# A nanobody against a DNA-binding response regulator

The target, a DNA-binding response regulator from Thermodesulfobacteriota (possibly just one domain): MIRIIIVDDHPIFRMGMKELLNQERDFSVCGLAEDIAGARIALAKHKPDVALVDISLSKENGLDLVKEIASHHKNIAVLVLSLHDESVWAERAIRAGAKGYVMKKQASASVITAVRNIMDGKIHLSPEIASILHDKLESGNN

The starting binder, a nanobody: QVQLQESGGGLVQAGGSLRLSCAASGSGTPFDYMGWYRQAPGKQREFVAISGLSDTFDAGSVKGRFTISRDNAKNTVYLQMNSLEPEDTAVYYCNVQQGDDRYWGQGTQVTVSA

Co-folded model of the target and the binder:
């Protein structure tokens, strides 16, 4: 059973994603949060395997939560969800410790695959962005 | 008591369209969420789409073909189904949510022939 929390301040997205993910027999959405404070409570209470984190939280920088999870909850894989263009934000998310990035308008089609990929130890990115990030890390992007 | 009445189902040829309606009664306020689920023979119930008061979320399997909408004044939710395929054949259930309470309709049959 892969236990998932969702951190997003849009109620319909949280509910729709919960309904979608819970259709998978081996997934369980065990917690929902609207902000970083709520996310911390949910992380401590539920100790999930995966955190879906919207980095476009209206009052807060969601990358701060990604960094916090990567530092203090090393057994939790972070999948970033965002309204923001992957080409602009994916590198920042990965450097913050995320294991994948999905644009929110693509989430209903790809989130199940993304969760399975990051649980298999893979980084989930689009092929184009994965190639760009590889080139930047190889060049030493200093 | 909350009562749900689905309508608009039926038999349609592949590529065709149907519009489902679900009228909710017995509540004096708009529901927090109204949505559609479906169950094909031998399969578990599948989420299709959900609508809040002004926003929506659709399952990826129907994205681009199905559109959920609602009329808050009539407490009615709709599902416009276009480009129907035989695999869309199922009983379609309306669901509404108010607070912690969920209510289910009786279902309406949609059959898509090749």
């Amino acid at each position: 059973m892969i236990r998932i929390i969702i951190v997003d301040d849009h109620p319909i997205f949280r509910m729709g994603m919960k309904e979608l993910l819970n259709q998978e027999r081996d997934f369980s959405v065990c917690g929902l949060a609207e902000d970083i404070a709520g996310a911390r409570i949910a992380l401590a209470k539920h100790k999930p395997d995966v955190a879906l984190v919207d980095i476009s939280l209206s009052k807060e920088n969601g990358l701060d939560l990604v960094k916090e999870i990567a530092s203090h909850h090393k057994n939790i894989a972070v999948l970033v969800l965002s309204l923001h263009d992957e080409s602009v934000w994916a590198e920042r998310a990965i450097r913050a410790g995320a294991k994948g990035y999905v644009m929110k308008k693509q989430a209903s089609a790809s989130v199940i695959t993304a969760v399975r990929n990051i649980m298999d130890g893979k980084i989930h990115l689009s092929p184009e962005i994965a190639s760009i990030l590889h080139d930047k890390l190889e060049s030493g992007n200093n | 008591q909350v009562q749900l009445q689905e309508s608009g189902g039926g038999l349609v040829q592949a590529g065709g369209s149907l519009r489902l309606s679900c009228a909710a009664s017995g509540s004096g306020t708009p529901f927090d969420y109204m949505g559609w689920y479906r169950q094909a023979p031998g399969k578990q119930r599948e989420f299709v789409a959900i609508s809040g008061l002004s926003d929506t979320f659709d399952a990826g399997s129907v994205k681009g073909r199905f559109t959920i909408s609602r009329d808050n004044a009539k407490n009615t939710v709709y599902l416009q189904m276009n480009s129907l395929e035989p695999e869309d054949t199922a009983v379609y259930y309306c669901n509404v949510q108010q607070g912690d309470d969920r209510y289910w309709g009786q279902g309406t049959q949609v059959t898509v022939s090749a």

The site is mostly helical. It includes the target's P11, I12, F13, M15, G16, M17 and L20, a largely nonpolar stretch, along with E19, Q23, K105, S108 and the loop residue H10.

All structures and outcomes here come from computation, and none from experiment. Numbering runs sequentially along each chain and follows no antibody scheme. Mutated residues always belong to the binder, and the residues they touch belong to the target. Each variant is made from the working design, the best so far, and compared with it.

## 1. G52→H and Q97→K

G52 in CDR2 grazes the target's I12, and Q97 in CDR3 grazes M15. How would binding shift with G52→H and Q97→K?

It would probably not shift, so the starting design stays. H52 rests against P11 and I12, and the binder's F57 also reaches I12, while K97 still only brushes M15. The extra contact brings no evident gain.

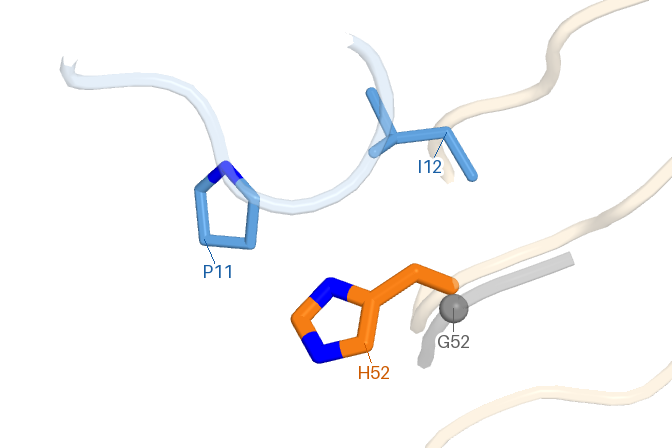
G52→H beside P11 and I12, with the old side chain gray, the new one orange and the target's residues blue. Here and below, any dashes link polar atoms that lie close in one sampled model; the text follows the consensus of the predictions, so the two can differ.

## 2. S51→N

S51 in CDR2 has only a glancing contact with I12. Weaker or stronger: the binder with S51→N?

Weaker, by prediction, and it is dropped. No reliable bound arrangement emerges. So faint a contact hardly explains this, though a small residue may suit the loop's own shape.

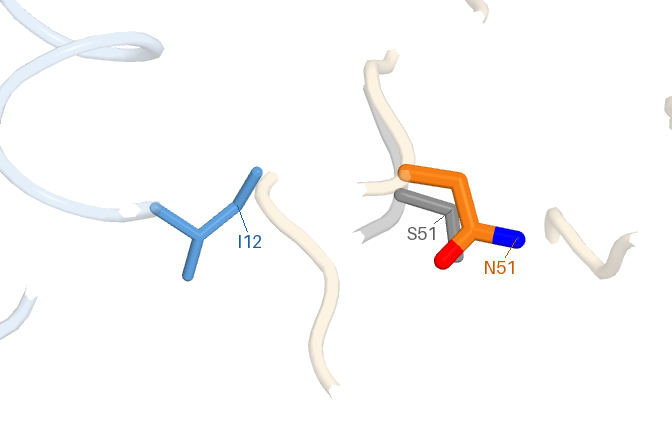
S51→N near the target's I12.

## 3. Y33→I, F57→I and D58→N

Y33 in CDR1 lies against I12 and M15. In CDR2, F57 covers F13, G16, M17 and S108, and the backbone of D58 hydrogen-bonds to S108. Do Y33→I, F57→I and D58→N leave affinity intact?

No, predicted affinity drops sharply, and the binder cannot be placed with confidence. Isoleucine is nonpolar too, but it may be a poor substitute for two broad, flat rings.

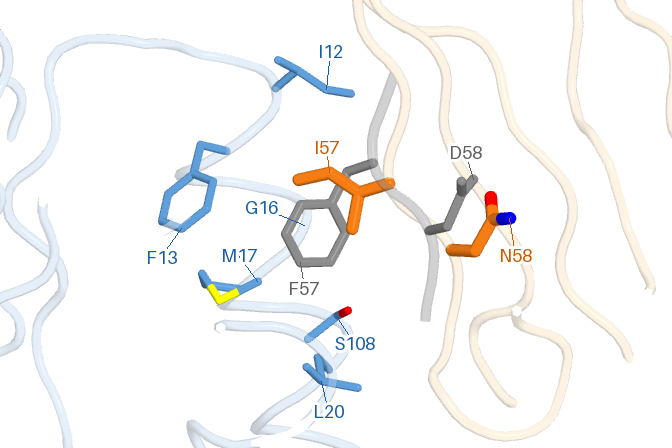
F57→I and D58→N with the target's I12, F13, G16, M17, L20 and S108.

## 4. D58→A and Q97→F

D58 bonds to S108 through its backbone, and Q97 skims M15. Is the variant with D58→A and Q97→F worth pursuing?

Yes, it is predicted to bind better and becomes the working design. A58 keeps the hydrogen bond, which needs no particular side chain, and F97 lightly touches E19. Shedding a negative charge or adding a ring near the helix could each help, but the contacts do not say which.

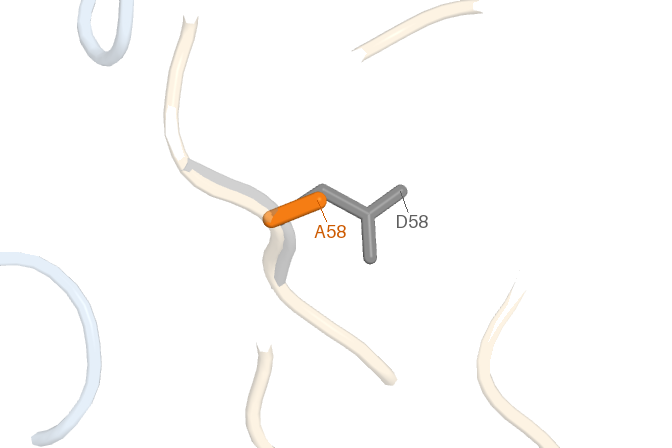
D58→A, with no target residue close enough to be drawn.

## 5. G52→R

G52, with no side chain, just reaches I12. What is your verdict on G52→R: a help, a hindrance or neither?

A predicted help, and it is carried forward. R52 leans on P11, and the binder's Y33 gains a hydrogen bond to the P11 backbone. Arginine's long stem plausibly covers the proline ring while leaving its charge in water. Histidine also reached P11, alongside Q97→K, without a gain, so touching the proline may not be enough.

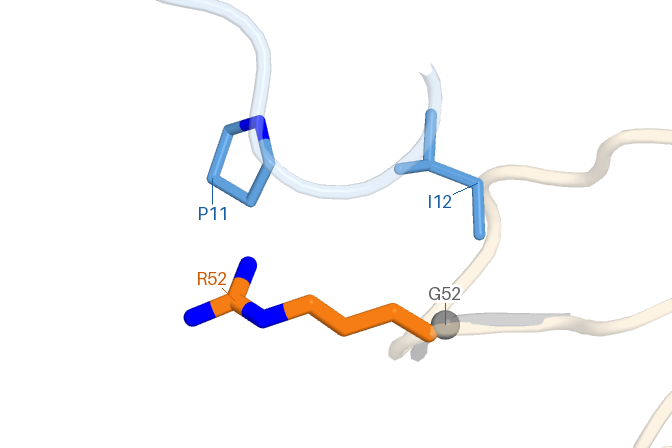
G52→R beside the target's P11 and I12.

## 6. D55→M and F57→N

D55 in CDR2 sits against I12, and F57 spans F13, G16, M17 and S108. Would the binder bind better or worse after D55→M and F57→N?

Far worse, the prediction says, with no trustworthy placement. Glycine leaves a hollow on a helix surface, and a ring can settle into the one at the target's G16. Small, polar asparagine probably cannot fill it, though M55 may share the blame.

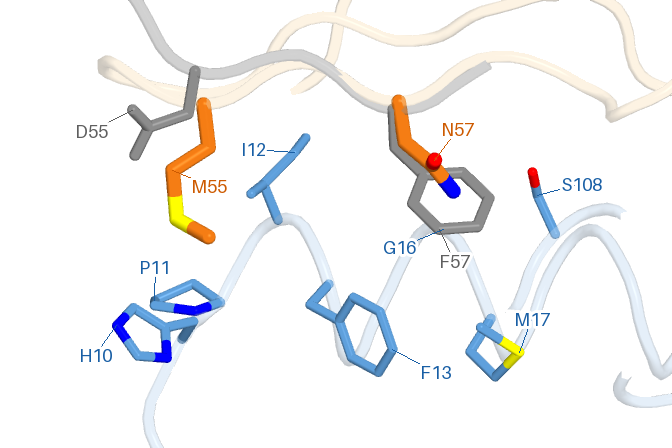
F57→N and D55→M overlaid on the earlier pose, near H10, I12, F13, G16, M17 and S108.

## 7. F57→A, F97→Y and R102→L

F57 lies over G16 and its neighbors, F97 now rests on M15, and R102 in CDR3 forms a salt bridge with E19. What would F57→A, F97→Y and R102→L do to binding?

It would likely weaken greatly, and the modelled complex is uncertain. Alanine lacks the ring and leucine cannot pair with glutamate, so two kinds of contact are presumably lost together.

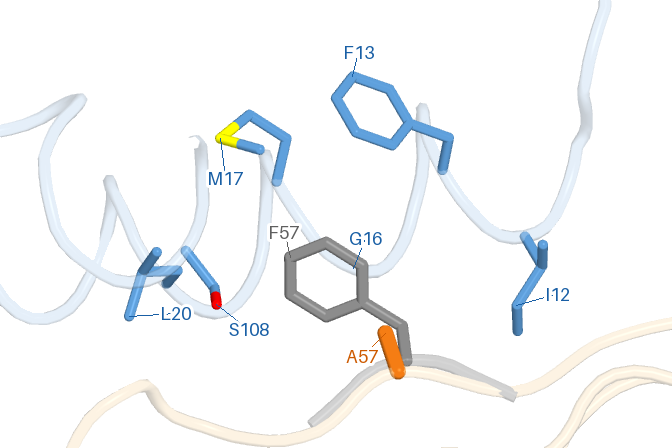
F57→A overlaid on the earlier pose, with I12, F13, G16, M17, L20 and S108.

## 8. Y33→K and F57→N

Y33 covers I12 and M15 and bonds to the P11 backbone, while F57 occupies the patch around G16. Weaker or stronger with Y33→K and F57→N?

Much weaker, as computed, with no dependable binding mode. A charge and an amide replace two rings facing nonpolar surface, where neither is likely to recover the cost of leaving water.

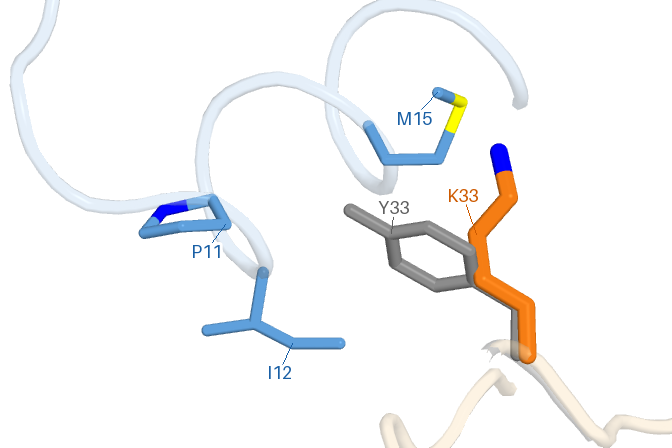
Y33→K overlaid on the earlier pose, with P11, I12 and M15.

## 9. T56→W, F57→S and A58→L

In CDR2, T56 brushes I12, F57 sits over G16, and A58 makes its backbone bond to S108. Does affinity survive T56→W, F57→S and A58→L?

No, it is expected to fall steeply, and the binder finds no convincing position. Nonpolar bulk on either side apparently cannot replace the ring at 57, and it may crowd the loop.

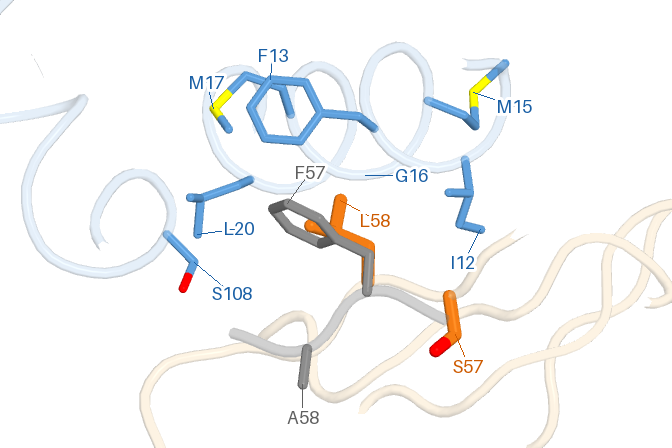
F57→S and A58→L overlaid on the earlier pose, near F13, G16, M17, L20 and S108.

## 10. G28→V, Y33→F and A59→N

G28 in CDR1 makes no steady contact. Y33 touches I12 and M15 and bonds to P11, and A59 in CDR2 grazes L20 and S108. Are G28→V, Y33→F and A59→N worth pursuing?

Yes, predicted binding improves, and all three enter the working design. F33 gives up the hydrogen bond but presses on P11, I12 and M15, a wholly nonpolar trio. N59 adds a light touch on Q23, the binder's F97 settles against E19, and V28 stays clear of the target. A better match at 33 is plausible, but no mutation here is tested alone.

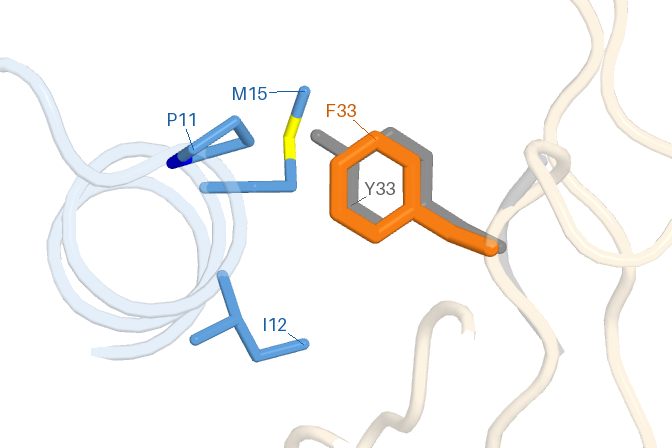
Y33→F against the target's P11, I12 and M15.

## 11. S51→I, R52→Q and N59→W

S51 skims I12, R52 leans on P11, and N59 brushes L20, Q23 and S108. Are S51→I, R52→Q and N59→W a help, a hindrance or neither?

A predicted hindrance, so the working design stays. W59 lies against L20 and the binder's G60 gains a backbone bond to S108, but I51 only grazes I12, Q52 only grazes P11 and I12, and F97 loses its hold on M15. Gains at one edge seem not to repay losses elsewhere.

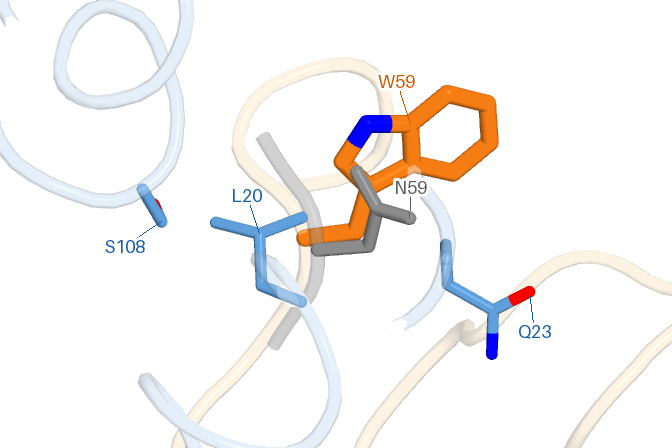
N59→W beside the target's L20, Q23 and S108.

## 12. I50→Q and T56→W

I50 in CDR2 nestles against I12, M15 and G16, and T56 just reaches I12. Would binding be better or worse after I50→Q and T56→W?

Far worse, according to the prediction, which yields no reliable complex. Glutamine would bring a polar group into the middle of the nonpolar face. Tryptophan may also be too large at 56.

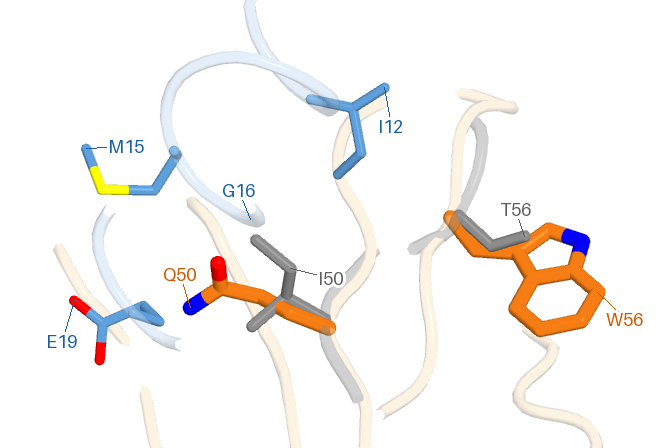
I50→Q and T56→W overlaid on the earlier pose, with I12, M15, G16 and E19.

## 13. F57→Q, A58→G and F97→Y

F57 covers F13, G16, M17 and S108, A58 bonds to S108, and F97 lies across M15 and E19. How would binding shift with F57→Q, A58→G and F97→Y?

It would probably weaken a great deal. Q57 touches I12, G16 and M17 but gives up F13 and S108, G58 loses the backbone bond, and Y97 keeps only M15. Glycine's flexibility may loosen the loop just where the ring is missing.

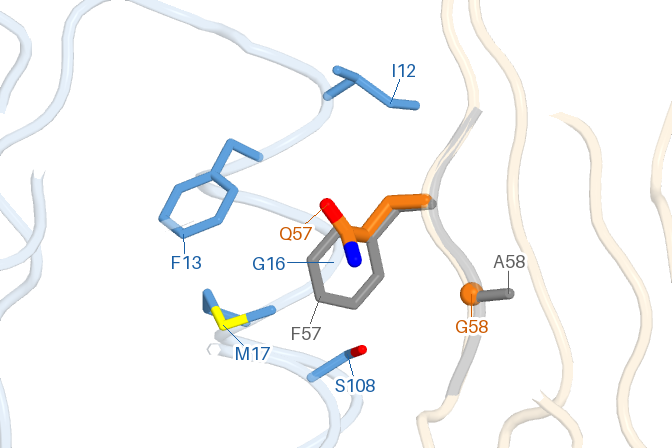
F57→Q and A58→G with the target's I12, F13, G16, M17 and S108.

## 14. F33→Y and F57→Y

F33 presses on P11, I12 and M15, and F57 on F13, G16, M17 and S108. Weaker or stronger with F33→Y and F57→Y, one added hydroxyl each?

Much weaker, by prediction. Y33 bonds to the P11 backbone and Y57 to the S108 backbone, but Y57 loses M17 and the binder's A58 loses its own bond to S108. Since earlier working designs tolerate Y33, suspicion falls mainly on 57, where a hydroxyl may displace the ring.

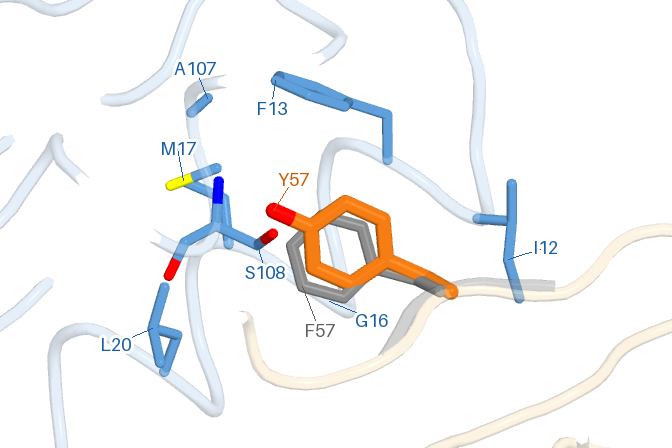
F57→Y among the target's F13, G16, M17, L20, A107 and S108.

## 15. S51→W and F97→I

S51 has its faint contact with I12, and F97 rests on M15 and E19. Do S51→W and F97→I leave affinity intact?

No, computed affinity drops heavily. W51 still only brushes I12, and I97 makes no steady contact. Isoleucine seems too short to bridge the gap, and tryptophan may strain CDR2.

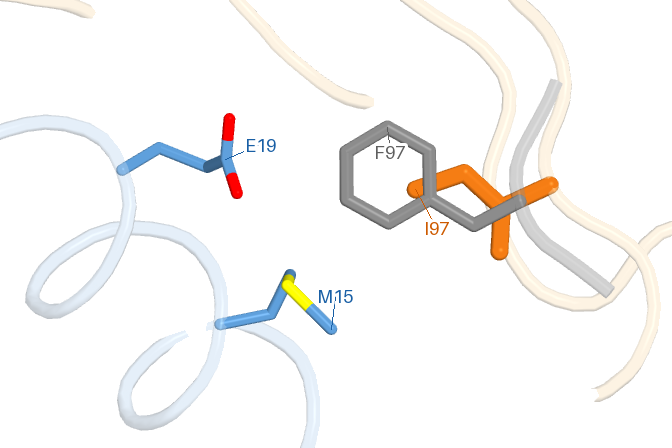
F97→I near the target's M15 and E19.

## 16. F33→Y, R52→G and F97→Q

F33 covers P11, I12 and M15, R52 meets P11, and F97 meets M15 and E19. Is it worth pursuing F33→Y, R52→G and F97→Q, which restore the starting residues?

No, this variant is predicted to bind far worse. Y33 keeps only I12 and M15, G52 and Q97 make glancing contacts, and the binder's I50 slips off M15 and G16. Together, the three replaced side chains appear to seat the binder more closely on the helix.

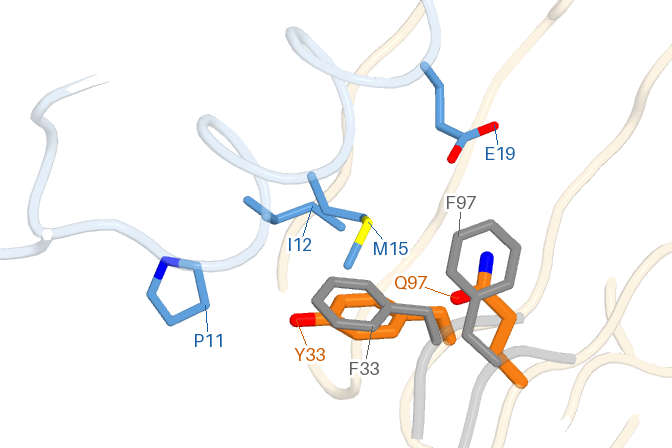
F33→Y and F97→Q with the target's P11, I12, M15 and E19.

## 17. F33→H, F57→N and N59→Y

F33 lies on P11, I12 and M15, F57 sits over G16, and N59 skims L20, Q23 and S108. Your verdict on F33→H, F57→N and N59→Y?

A large predicted hindrance, with no credible placement of the binder. Histidine and asparagine make both nonpolar contacts more polar, and a new ring at 59 apparently cannot compensate.

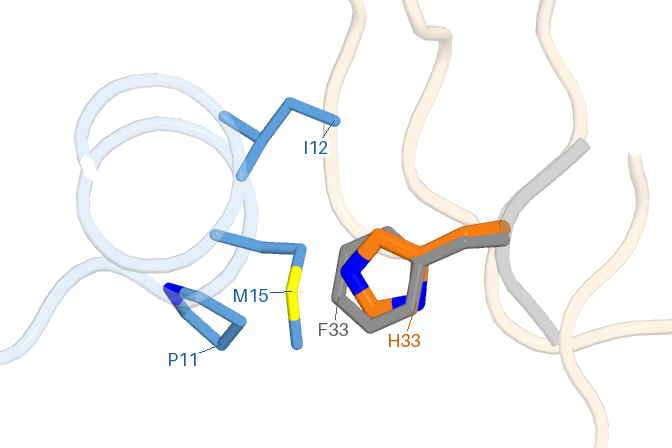
F33→H overlaid on the earlier pose, with P11, I12 and M15.

## What this target wants

The best design overall is variant 10, carrying G28→V, Y33→F, G52→R, D58→A, A59→N and Q97→F. Its interface is modelled with confidence, and it is predicted to bind far better than the start.

Its sequence: QVQLQESGGGLVQAGGSLRLSCAASGSVTPFDFMGWYRQAPGKQREFVAISRLSDTFANGSVKGRFTISRDNAKNTVYLQMNSLEPEDTAVYYCNVFQGDDRYWGQGTQVTVSA

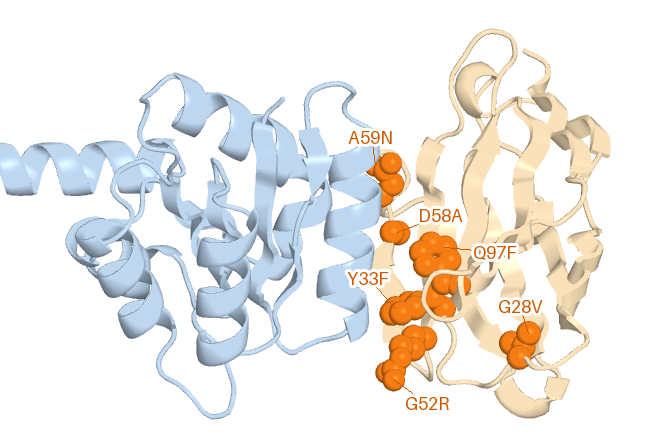
The final complex, with the target pale blue, the binder pale orange and the side chains that differ from the start as orange spheres.

The predictions favor close nonpolar cover of the target's helix: the binder's F57 over F13, G16 and M17, F33 on P11, I12 and M15, I50 on I12, M15 and G16, and F97 reaching M15 and E19. Every variant that replaces F57 fares far worse, even with tyrosine, although F57 is never changed alone. Arginine at 52, against P11, is the one gain traced to a single mutation.

Around this core, the modelled interface pairs the target's E19 with the binder's Y37 and R102. The backbones of A58 and G60 bond to the target's S108, and K63 bonds to the backbone of K105. Framework F47 lies along E19, L20 and Q23, and D55 meets H10 and I12. Of these, Y37, F47, G60 and K63 are never varied.

The predictions favor keeping serine at 51 and, less certainly, alanine at 58. They argue against strongly polar replacements at 33, 50 and 57, shorter side chains at 97, and bulk at 56, though each of those warnings rests on mutations made in combination.